# Fitting a minibinder to a mycobacterial hydrolase-fold protein

The starting design is a 90-residue minibinder that lays its strands and a helix against an alpha/beta hydrolase-fold protein from an unclassified Mycobacterium.

Target sequence: MTKDLVPYLISRFGVSPKAENWGLAGWSSGATCALNTAVRNPEMFSAFVWPDGTLGPNAGTKDQTIARLFGGDQAAWEAFDPKTVITRHGPYDSMAAWLDVGENTPTVHRDPTTTPPSEEAIAGWDTFSEEHASNANKLCALLSGYNVECSVVGYQGGHDFQAASTAFDAALPWLAWRLGTPSVRERPLPGSDGN

Starting design: MKKIKLSDIVFYFGVPPKEDDEPKLNNILEPDEVLFVIIGDDGSVFTFKAPFKKFFKFIKKLMKKGLKDIEVEDEEELEEILEEILEEEE

Predicted structure:
Amino acid sequence: MTKDLVPYLISRFGVSPKAENWGLAGWSSGATCALNTAVRNPEMFSAFVWPDGTLGPNAGTKDQTIARLFGGDQAAWEAFDPKTVITRHGPYDSMAAWLDVGENTPTVHRDPTTTPPSEEAIAGWDTFSEEHASNANKLCALLSGYNVECSVVGYQGGHDFQAASTAFDAALPWLAWRLGTPSVRERPLPGSDGN
Amino acid sequence: MKKIKLSDIVFYFGVPPKEDDEPKLNNILEPDEVLFVIIGDDGSVFTFKAPFKKFFKFIKKLMKKGLKDIEVEDEEELEEILEEILEEEE
Repeated sequence: MTKDLVPYLISRFGVSPKAENWGLAGWSSGATCALNTAVRNPEMFSAFVWPDGTLGPNAGTKDQTIARLFGGDQAAWEAFDPKTVITRHGPYDSMAAWLDVGENTPTVHRDPTTTPPSEEAIAGWDTFSEEHASNANKLCALLSGYNVECSVVGYQGGHDFQAASTAFDAALPWLAWRLGTPSVRERPLPGSDGN
Repeated sequence: MKKIKLSDIVFYFGVPPKEDDEPKLNNILEPDEVLFVIIGDDGSVFTFKAPFKKFFKFIKKLMKKGLKDIEVEDEEELEEILEEILEEEE
């Protein structure tokens, strides 16, 4: 779908073919989809917004998820596990991410680096954890270690529709600025000015 | 009756950055517009453009209503639903 859709949109609407002008956003499971799509297609996308997502596809326990979403095929699940995808496809040349989390999570910004968490540490991460702040910080550390600038951005609230509205109010202006939308005020990732 | 449930996936696409003053024949977005896409659960693609402030309002209201609870037959029906959602805030 993505590989067919983007060429069609470029042809139909005359938008830029450059990844620097393309980004993704979603909410919760849609955030996980946005993450997966971006990191699997860095030639097409350069930014994404991940409000309150998961570390990977999730429909219960690992066994339940594989059974319910992947027909019992563990290899298929692994192909959509962002931890696996990022490790195999990274580093990224020009990618940035906004990761929202509730519960008054402190803002954390990470510069791009080439020093990811160890493979042993990543292997110990529980993809199915519901510790949202921990998940966002792990994802940002992983992304940063594969040359992705990212911020974890806190908002007041939990996992609900009000939180979704609050997260998008903050993140979408950043995304619009990042992607080169004209007449949008400069909006770097929160925390990126060194403090 | 054949209805398509919308998905949680929201694509956001900016306008092209200005590279040069050369004419661009394919630039159909207004200067403050963004292109966005809503995906149905059967893979159907619904493509919209709007000023980015209006896009905000749409996305916020879609999230409040539960995107996956909306079923449509086609893009025209979706546009009607989105307009109704915006009018409810008046």

Binder strand residues L35, V37, V45 and T47 cover target L5, L9, F13 and V15. On the binder's helix, F52, F56, I59 and M63 meet a target helix carrying F168, L172, P173 and A176, while binder K60 pairs with target D169. All structures and outcomes here are computed, and none is confirmed by experiment.

## The helix and the second strand

Problem: Binder helix residue F56 rests on target L172 and P173. What happens to predicted binding with F56K?

Solution: It improves, and this design becomes the current lead. The lysine keeps target P173, leaves L172 and forms a salt bridge with D169. Charge pairing may serve this partly polar spot better than a bulky ring does.

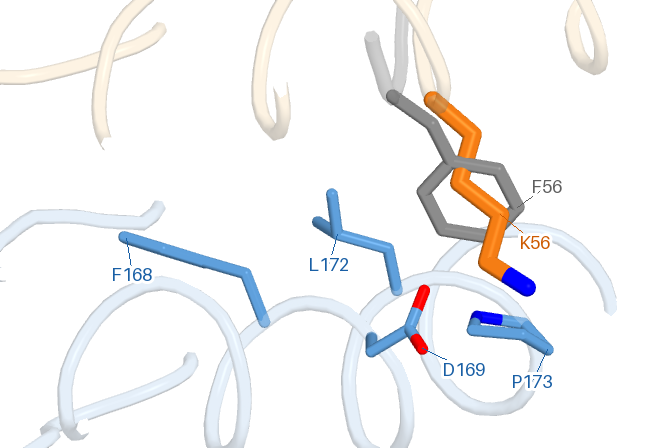
F56K beside target D169, L172 and P173, with the old side chain gray, the new one orange and target residues blue. In every panel, a dashed line is a polar contact in that particular model; the text goes by what most predictions agree on, which may be fewer bonds.

Problem: On the binder's second strand, F11 lies against target A25, while Y12 hydrogen-bonds to target T2 and touches L5, V6, L24 and F45. Does F11Y+Y12A weaken the modelled interaction?

Solution: Yes, it does, and the pair is dropped. Binder Y11 keeps only a backbone bond to target A25, and binder A12 merely grazes the target's strand. Losing the large Y12 ring is a likely cause, though neither change is tested alone.

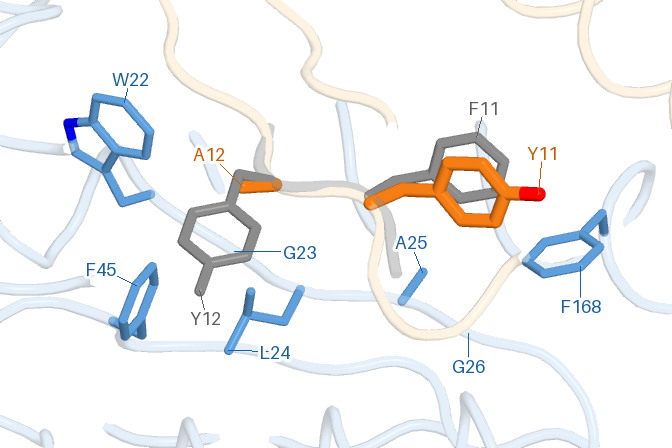
F11Y+Y12A with target W22 through G26 and F45.

Problem: Binder loop residue N27 skims target F13 and G14, and binder helix residue M63 touches target A164, S165 and F168. What's the verdict on N27E+M63F?

Solution: Favourable: predicted binding improves, and both changes stay. Binder E27 settles against target F13, while binder F63 adds target W27 and F161 to the methionine's contacts. A ring plausibly suits these aromatic neighbours, but either change could supply the gain.

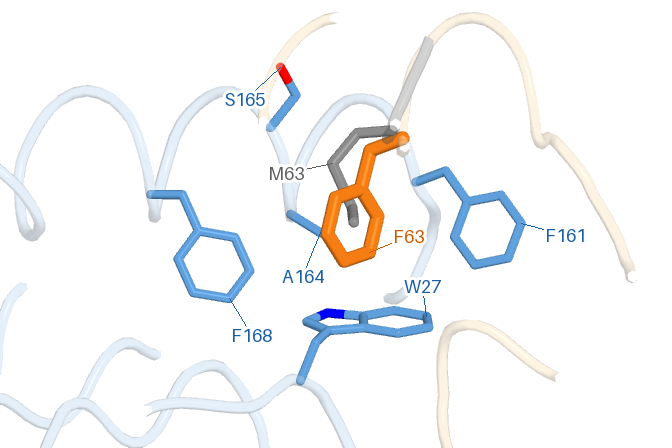
M63F among target W27, F161, A164, S165 and F168.

Problem: G14, on the binder's second strand, hardly reaches target N21 and W22. What does G14A do to the interaction?

Solution: Nothing notable; the predicted interaction holds, and the current lead keeps glycine. The new methyl group meets target V15 and W22, but binder L67 loses target F161, so gains and losses may cancel.

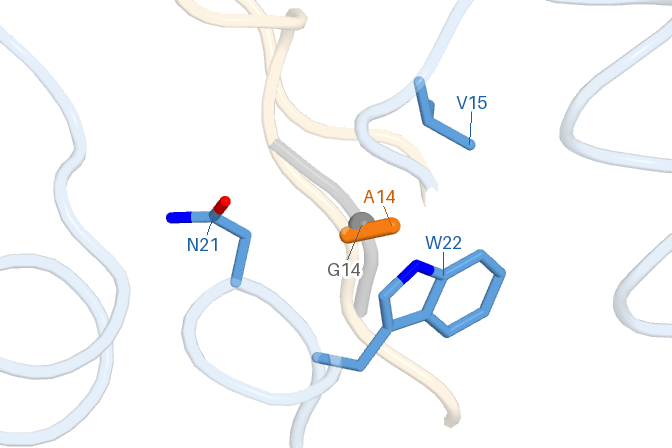
G14A near target V15, N21 and W22.

Problem: Binder loop residue D32 brushes target S183, and binder F63 nestles among target W27, F161, A164, S165 and F168. Would you expect D32M+F63Q to loosen the binder's hold?

Solution: Yes, the predicted hold loosens greatly, and both changes are discarded. The binder cannot be placed reliably, so its new contacts are unknown. A polar amide may fit the aromatic patch poorly, although D32M could also contribute.

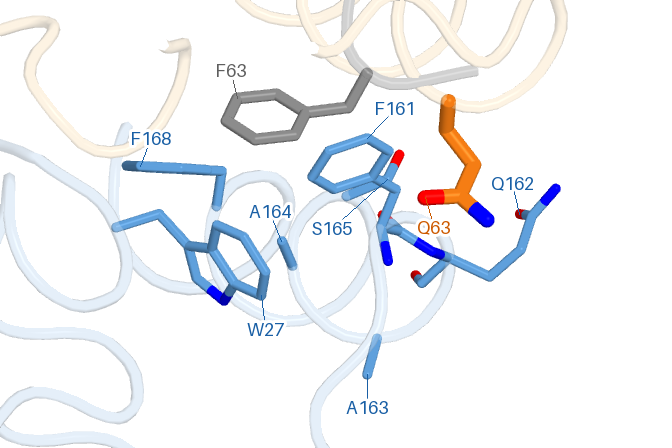
F63Q laid onto the earlier design's pose, beside target W27, F161 and F168.

Problem: Binder helix residue I59 sits against target F168 and L172. What happens to binding if we go with I59V?

Solution: Predicted binding is roughly unchanged, and isoleucine stays. Valine reaches the same two target residues, which suggests that either branched hydrophobic side chain is enough here.

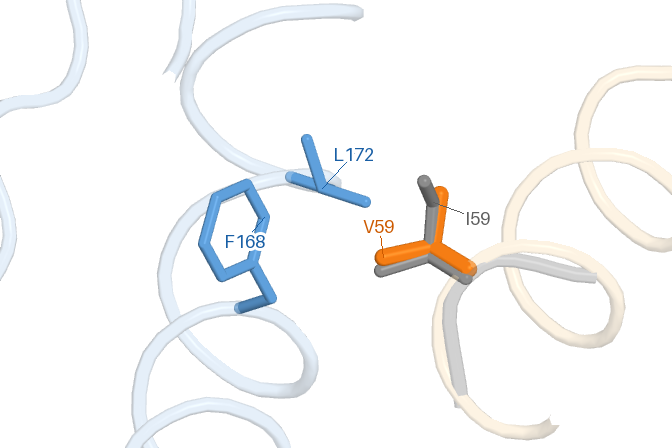
I59V against target F168 and L172.

## The loops and their neighbours

Problem: In the binder's loops, D8 hydrogen-bonds to target S29, and K68 has no lasting target contact. Does D8E+K68D weaken the interaction?

Solution: No, the modelled interaction is essentially unaffected, and neither change is kept. Binder E8 loses the hydrogen bond, while binder D68 takes over from L67 in touching target F161. The bond may matter little, or its loss may be offset.

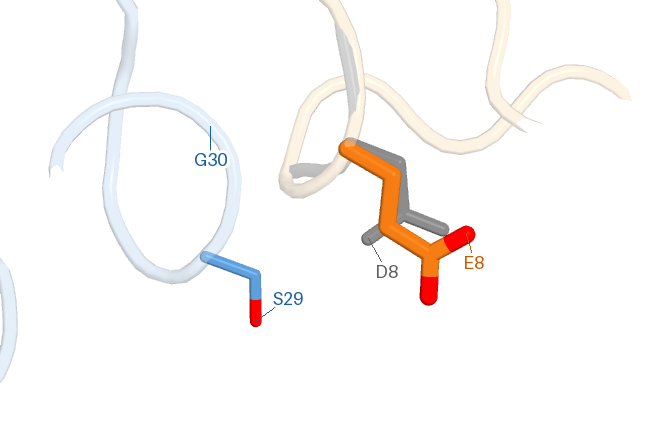
D8E beside target S29 and G30.

Problem: Binder G14 has only faint contact with target N21 and W22, and binder loop residue L25 has no steady partner. What's the verdict on G14A+L25A?

Solution: Favourable, with stronger predicted binding, so both join the current lead. Binder A14 again meets target V15 and W22, and binder A25 touches target F13. Binder N26 and E27 form backbone bonds with target R12, and E27 adds a salt bridge to it. Since G14A alone is neutral, L25A appears to matter, by itself or in combination, perhaps because a smaller side chain lets the loop draw closer.

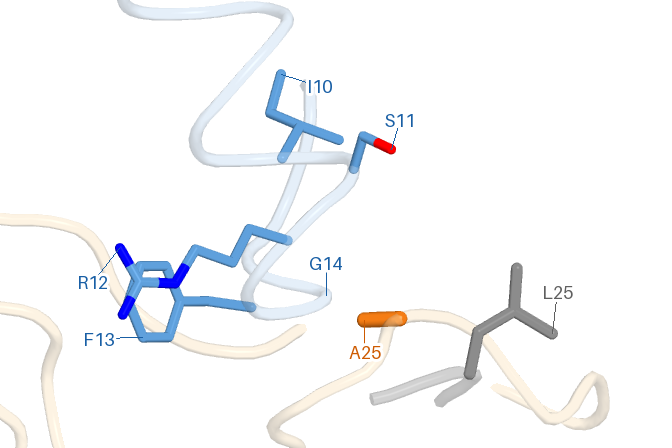
L25A beside target I10 through G14.

Problem: Binder loop residue S7 touches target W27 and makes backbone bonds with target S29 and G30, which binder D8 now only grazes. What does S7N+D8E do to the interaction?

Solution: Very little in the prediction, so the current lead stands. Binder N7 repeats the serine's contacts, and E8 stays at the fringe. Backbone bonds need no particular side chain, which may explain the tolerance.

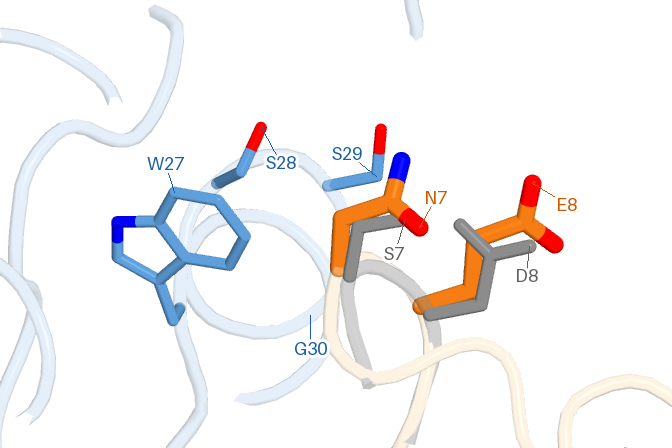
S7N+D8E along target W27, S28, S29 and G30.

Problem: Binder loop residue L6 touches target F161, and L35, on the binder's third strand, covers target L9, F13 and V15. Would you expect L6F+L35M to loosen the hold?

Solution: Yes, the computed hold loosens, and both leucines remain. The replacements preserve those contacts, and binder M35 even adds target W22, so the contacts do not explain the decline.

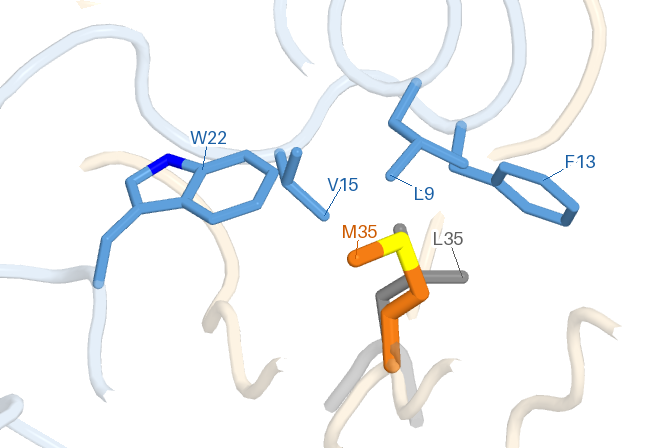
L35M among target L9, F13, V15 and W22.

Problem: Binder loop residue P17 leans on target V15 and S16, and binder I59 on target F168 and L172. What happens to binding with P17A+I59V?

Solution: It is predicted to stay about level, and the pair is set aside. Binder A17 trades the proline's packing for a backbone bond to target G14, while binder V59 keeps the isoleucine's partners. Small effects may balance out.

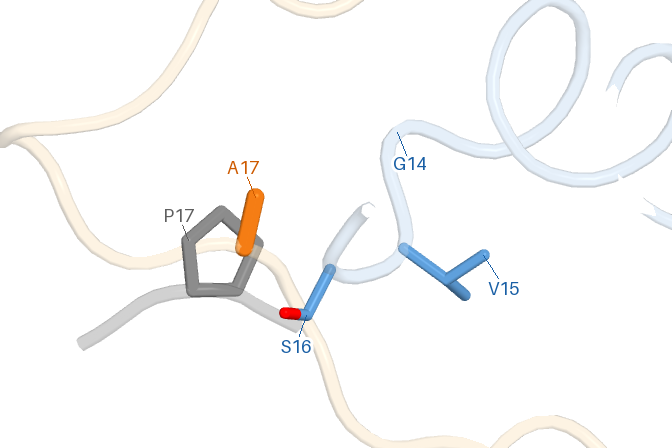
P17A near target G14, V15 and S16.

## The helix and the flanking loops

Problem: Binder E27 holds target R12 by a backbone bond and a salt bridge and touches target F13. Binder F63 fills the patch lined by target W27, F161 and F168. Does E27P+F63L weaken the interaction?

Solution: Yes, the predicted interaction weakens, and neither change is adopted. Binder P27 makes no steady contact, and binder L63 falls short of target W27. Binder L6 and S7 also lose contacts. Proline lacks both a charge and a backbone NH, and leucine is smaller than phenylalanine, so either change could be responsible.

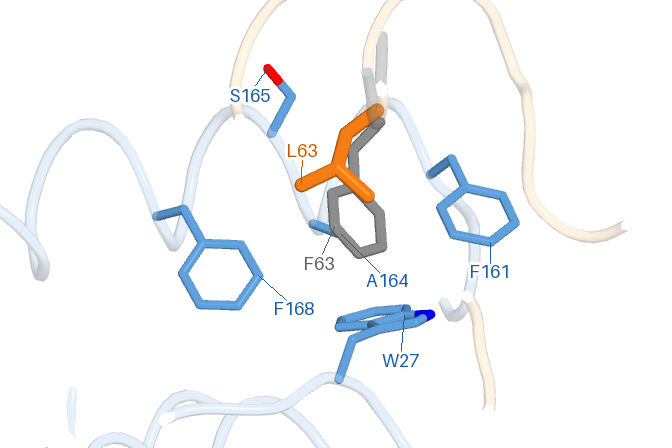
F63L beside target W27, F161, A164, S165 and F168.

Problem: Binder loop residue V15 makes backbone bonds with target S16 and N21 and touches N21, L179 and T181. Binder K56 pairs with target D169 and touches P173. What's the verdict on V15L+K56L?

Solution: Favourable: modelled binding improves, and both changes carry forward. Binder L15 keeps the backbone bonds and reaches target G180 in place of T181. Binder L56 gives up the salt bridge and lies on target L172 and P173. A closer hydrophobic fit may help, though the credit cannot be divided.

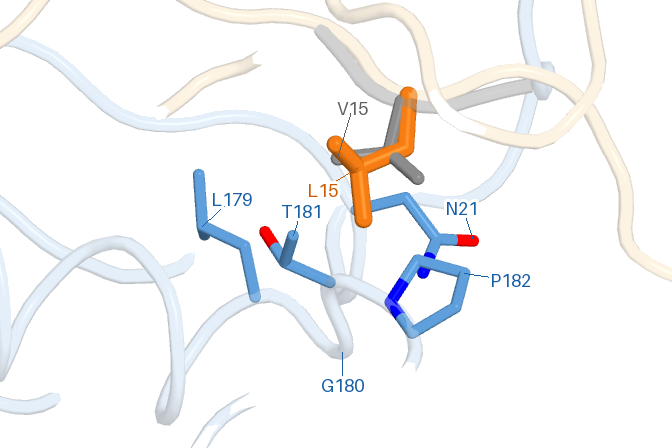
V15L near target N21, L179, G180 and T181.

Problem: Binder P17 still rests against target V15 and S16. What does P17A alone do to the interaction?

Solution: It tightens the predicted interaction and enters the current lead. The backbone bond to target G14 appears again, plausibly because alanine frees a backbone NH and relaxes the loop. The earlier neutral result includes I59V and starts from a different design, and either difference might mask the benefit.

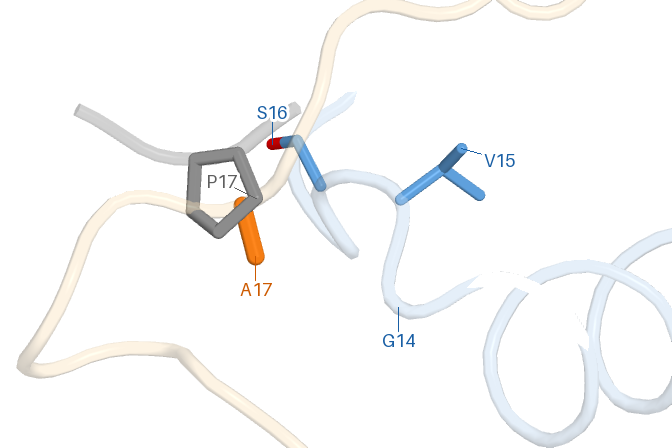
P17A with target G14, V15 and S16.

Problem: Binder loop residue N26 makes a backbone bond with target R12, and binder L56 covers target L172 and P173. Would you expect N26E+L56K to loosen the hold?

Solution: Yes, the modelled hold loosens, so the current lead stays. Binder E26 keeps the backbone bond, and binder K56 keeps the packing and regains the salt bridge to target D169, but binder K64 loses its bond to target Q162. Leucine may suit position 56 better than lysine, though N26E could equally be the cause.

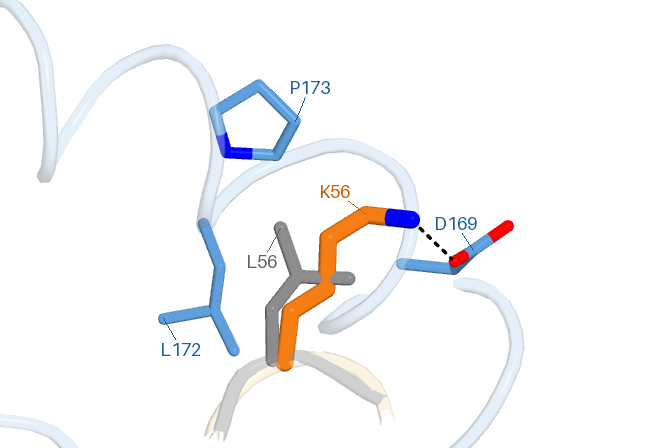
L56K beside target D169, L172 and P173.

Problem: Binder L6 and F63 both touch target F161, and F63 also meets target W27, A164, S165 and F168. What happens to binding if we go with L6Y+F63L?

Solution: Predicted binding gets much weaker, and the pair is rejected. Binder Y6 finds no steady partner, binder L63 loses target W27 and F161, and binder K60 and K64 lose hydrogen bonds. This end of the interface seems to depend on packing around target F161, which both changes may disturb.

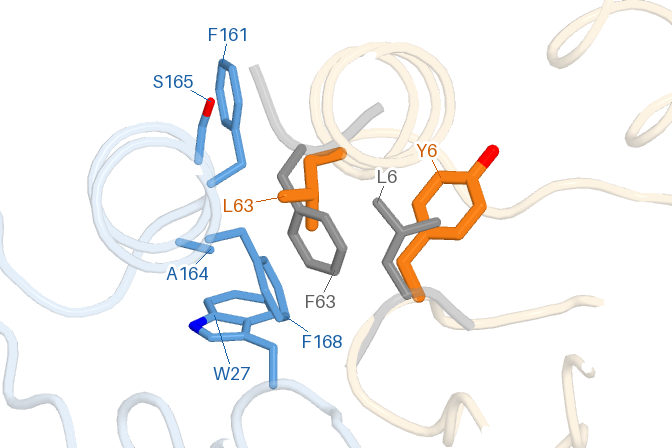
L6Y+F63L near target W27, F161 and F168.

## The whole interface

The best design overall carries G14A+V15L+P17A+L25A+N27E+F56L+M63F. It is predicted to bind far better than the start, and its interface is modelled with confidence.

Final design: MKKIKLSDIVFYFALPAKEDDEPKANEILEPDEVLFVIIGDDGSVFTFKAPFKKFLKFIKKLFKKGLKDIEVEDEEELEEILEEILEEEE

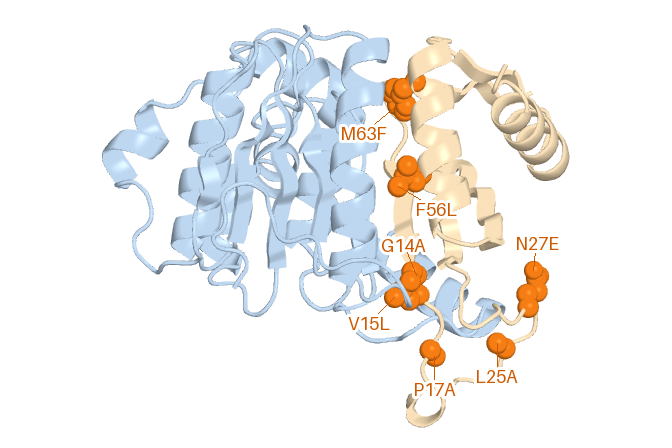
The final complex, with the target pale blue, the binder pale orange and side chains that differ from the start as orange spheres.

The predictions favor a binder helix with a hydrophobic face: F52, L56, isoleucine or valine at 59, and F63 among target W27, F161 and F168. Beside that face, binder K60 supplies a positive charge for target D169. They also favor a strand that pairs with the backbone of target G23 and A25 while setting a large ring, binder Y12, against target L5, L24 and F45.

In the binder's loops, the favored pattern is alanine at 17 and 25, leucine at 15 near target L179, and an acidic E27 facing target R12. Binder positions 7 and 8 tolerate the polar swaps tried.

The predictions argue against replacing binder F63 with leucine or glutamine, trimming Y12 to alanine, putting proline at 27 or placing an aromatic ring at 6. Each of these cautions rests on paired changes, and the one for F63 recurs most often.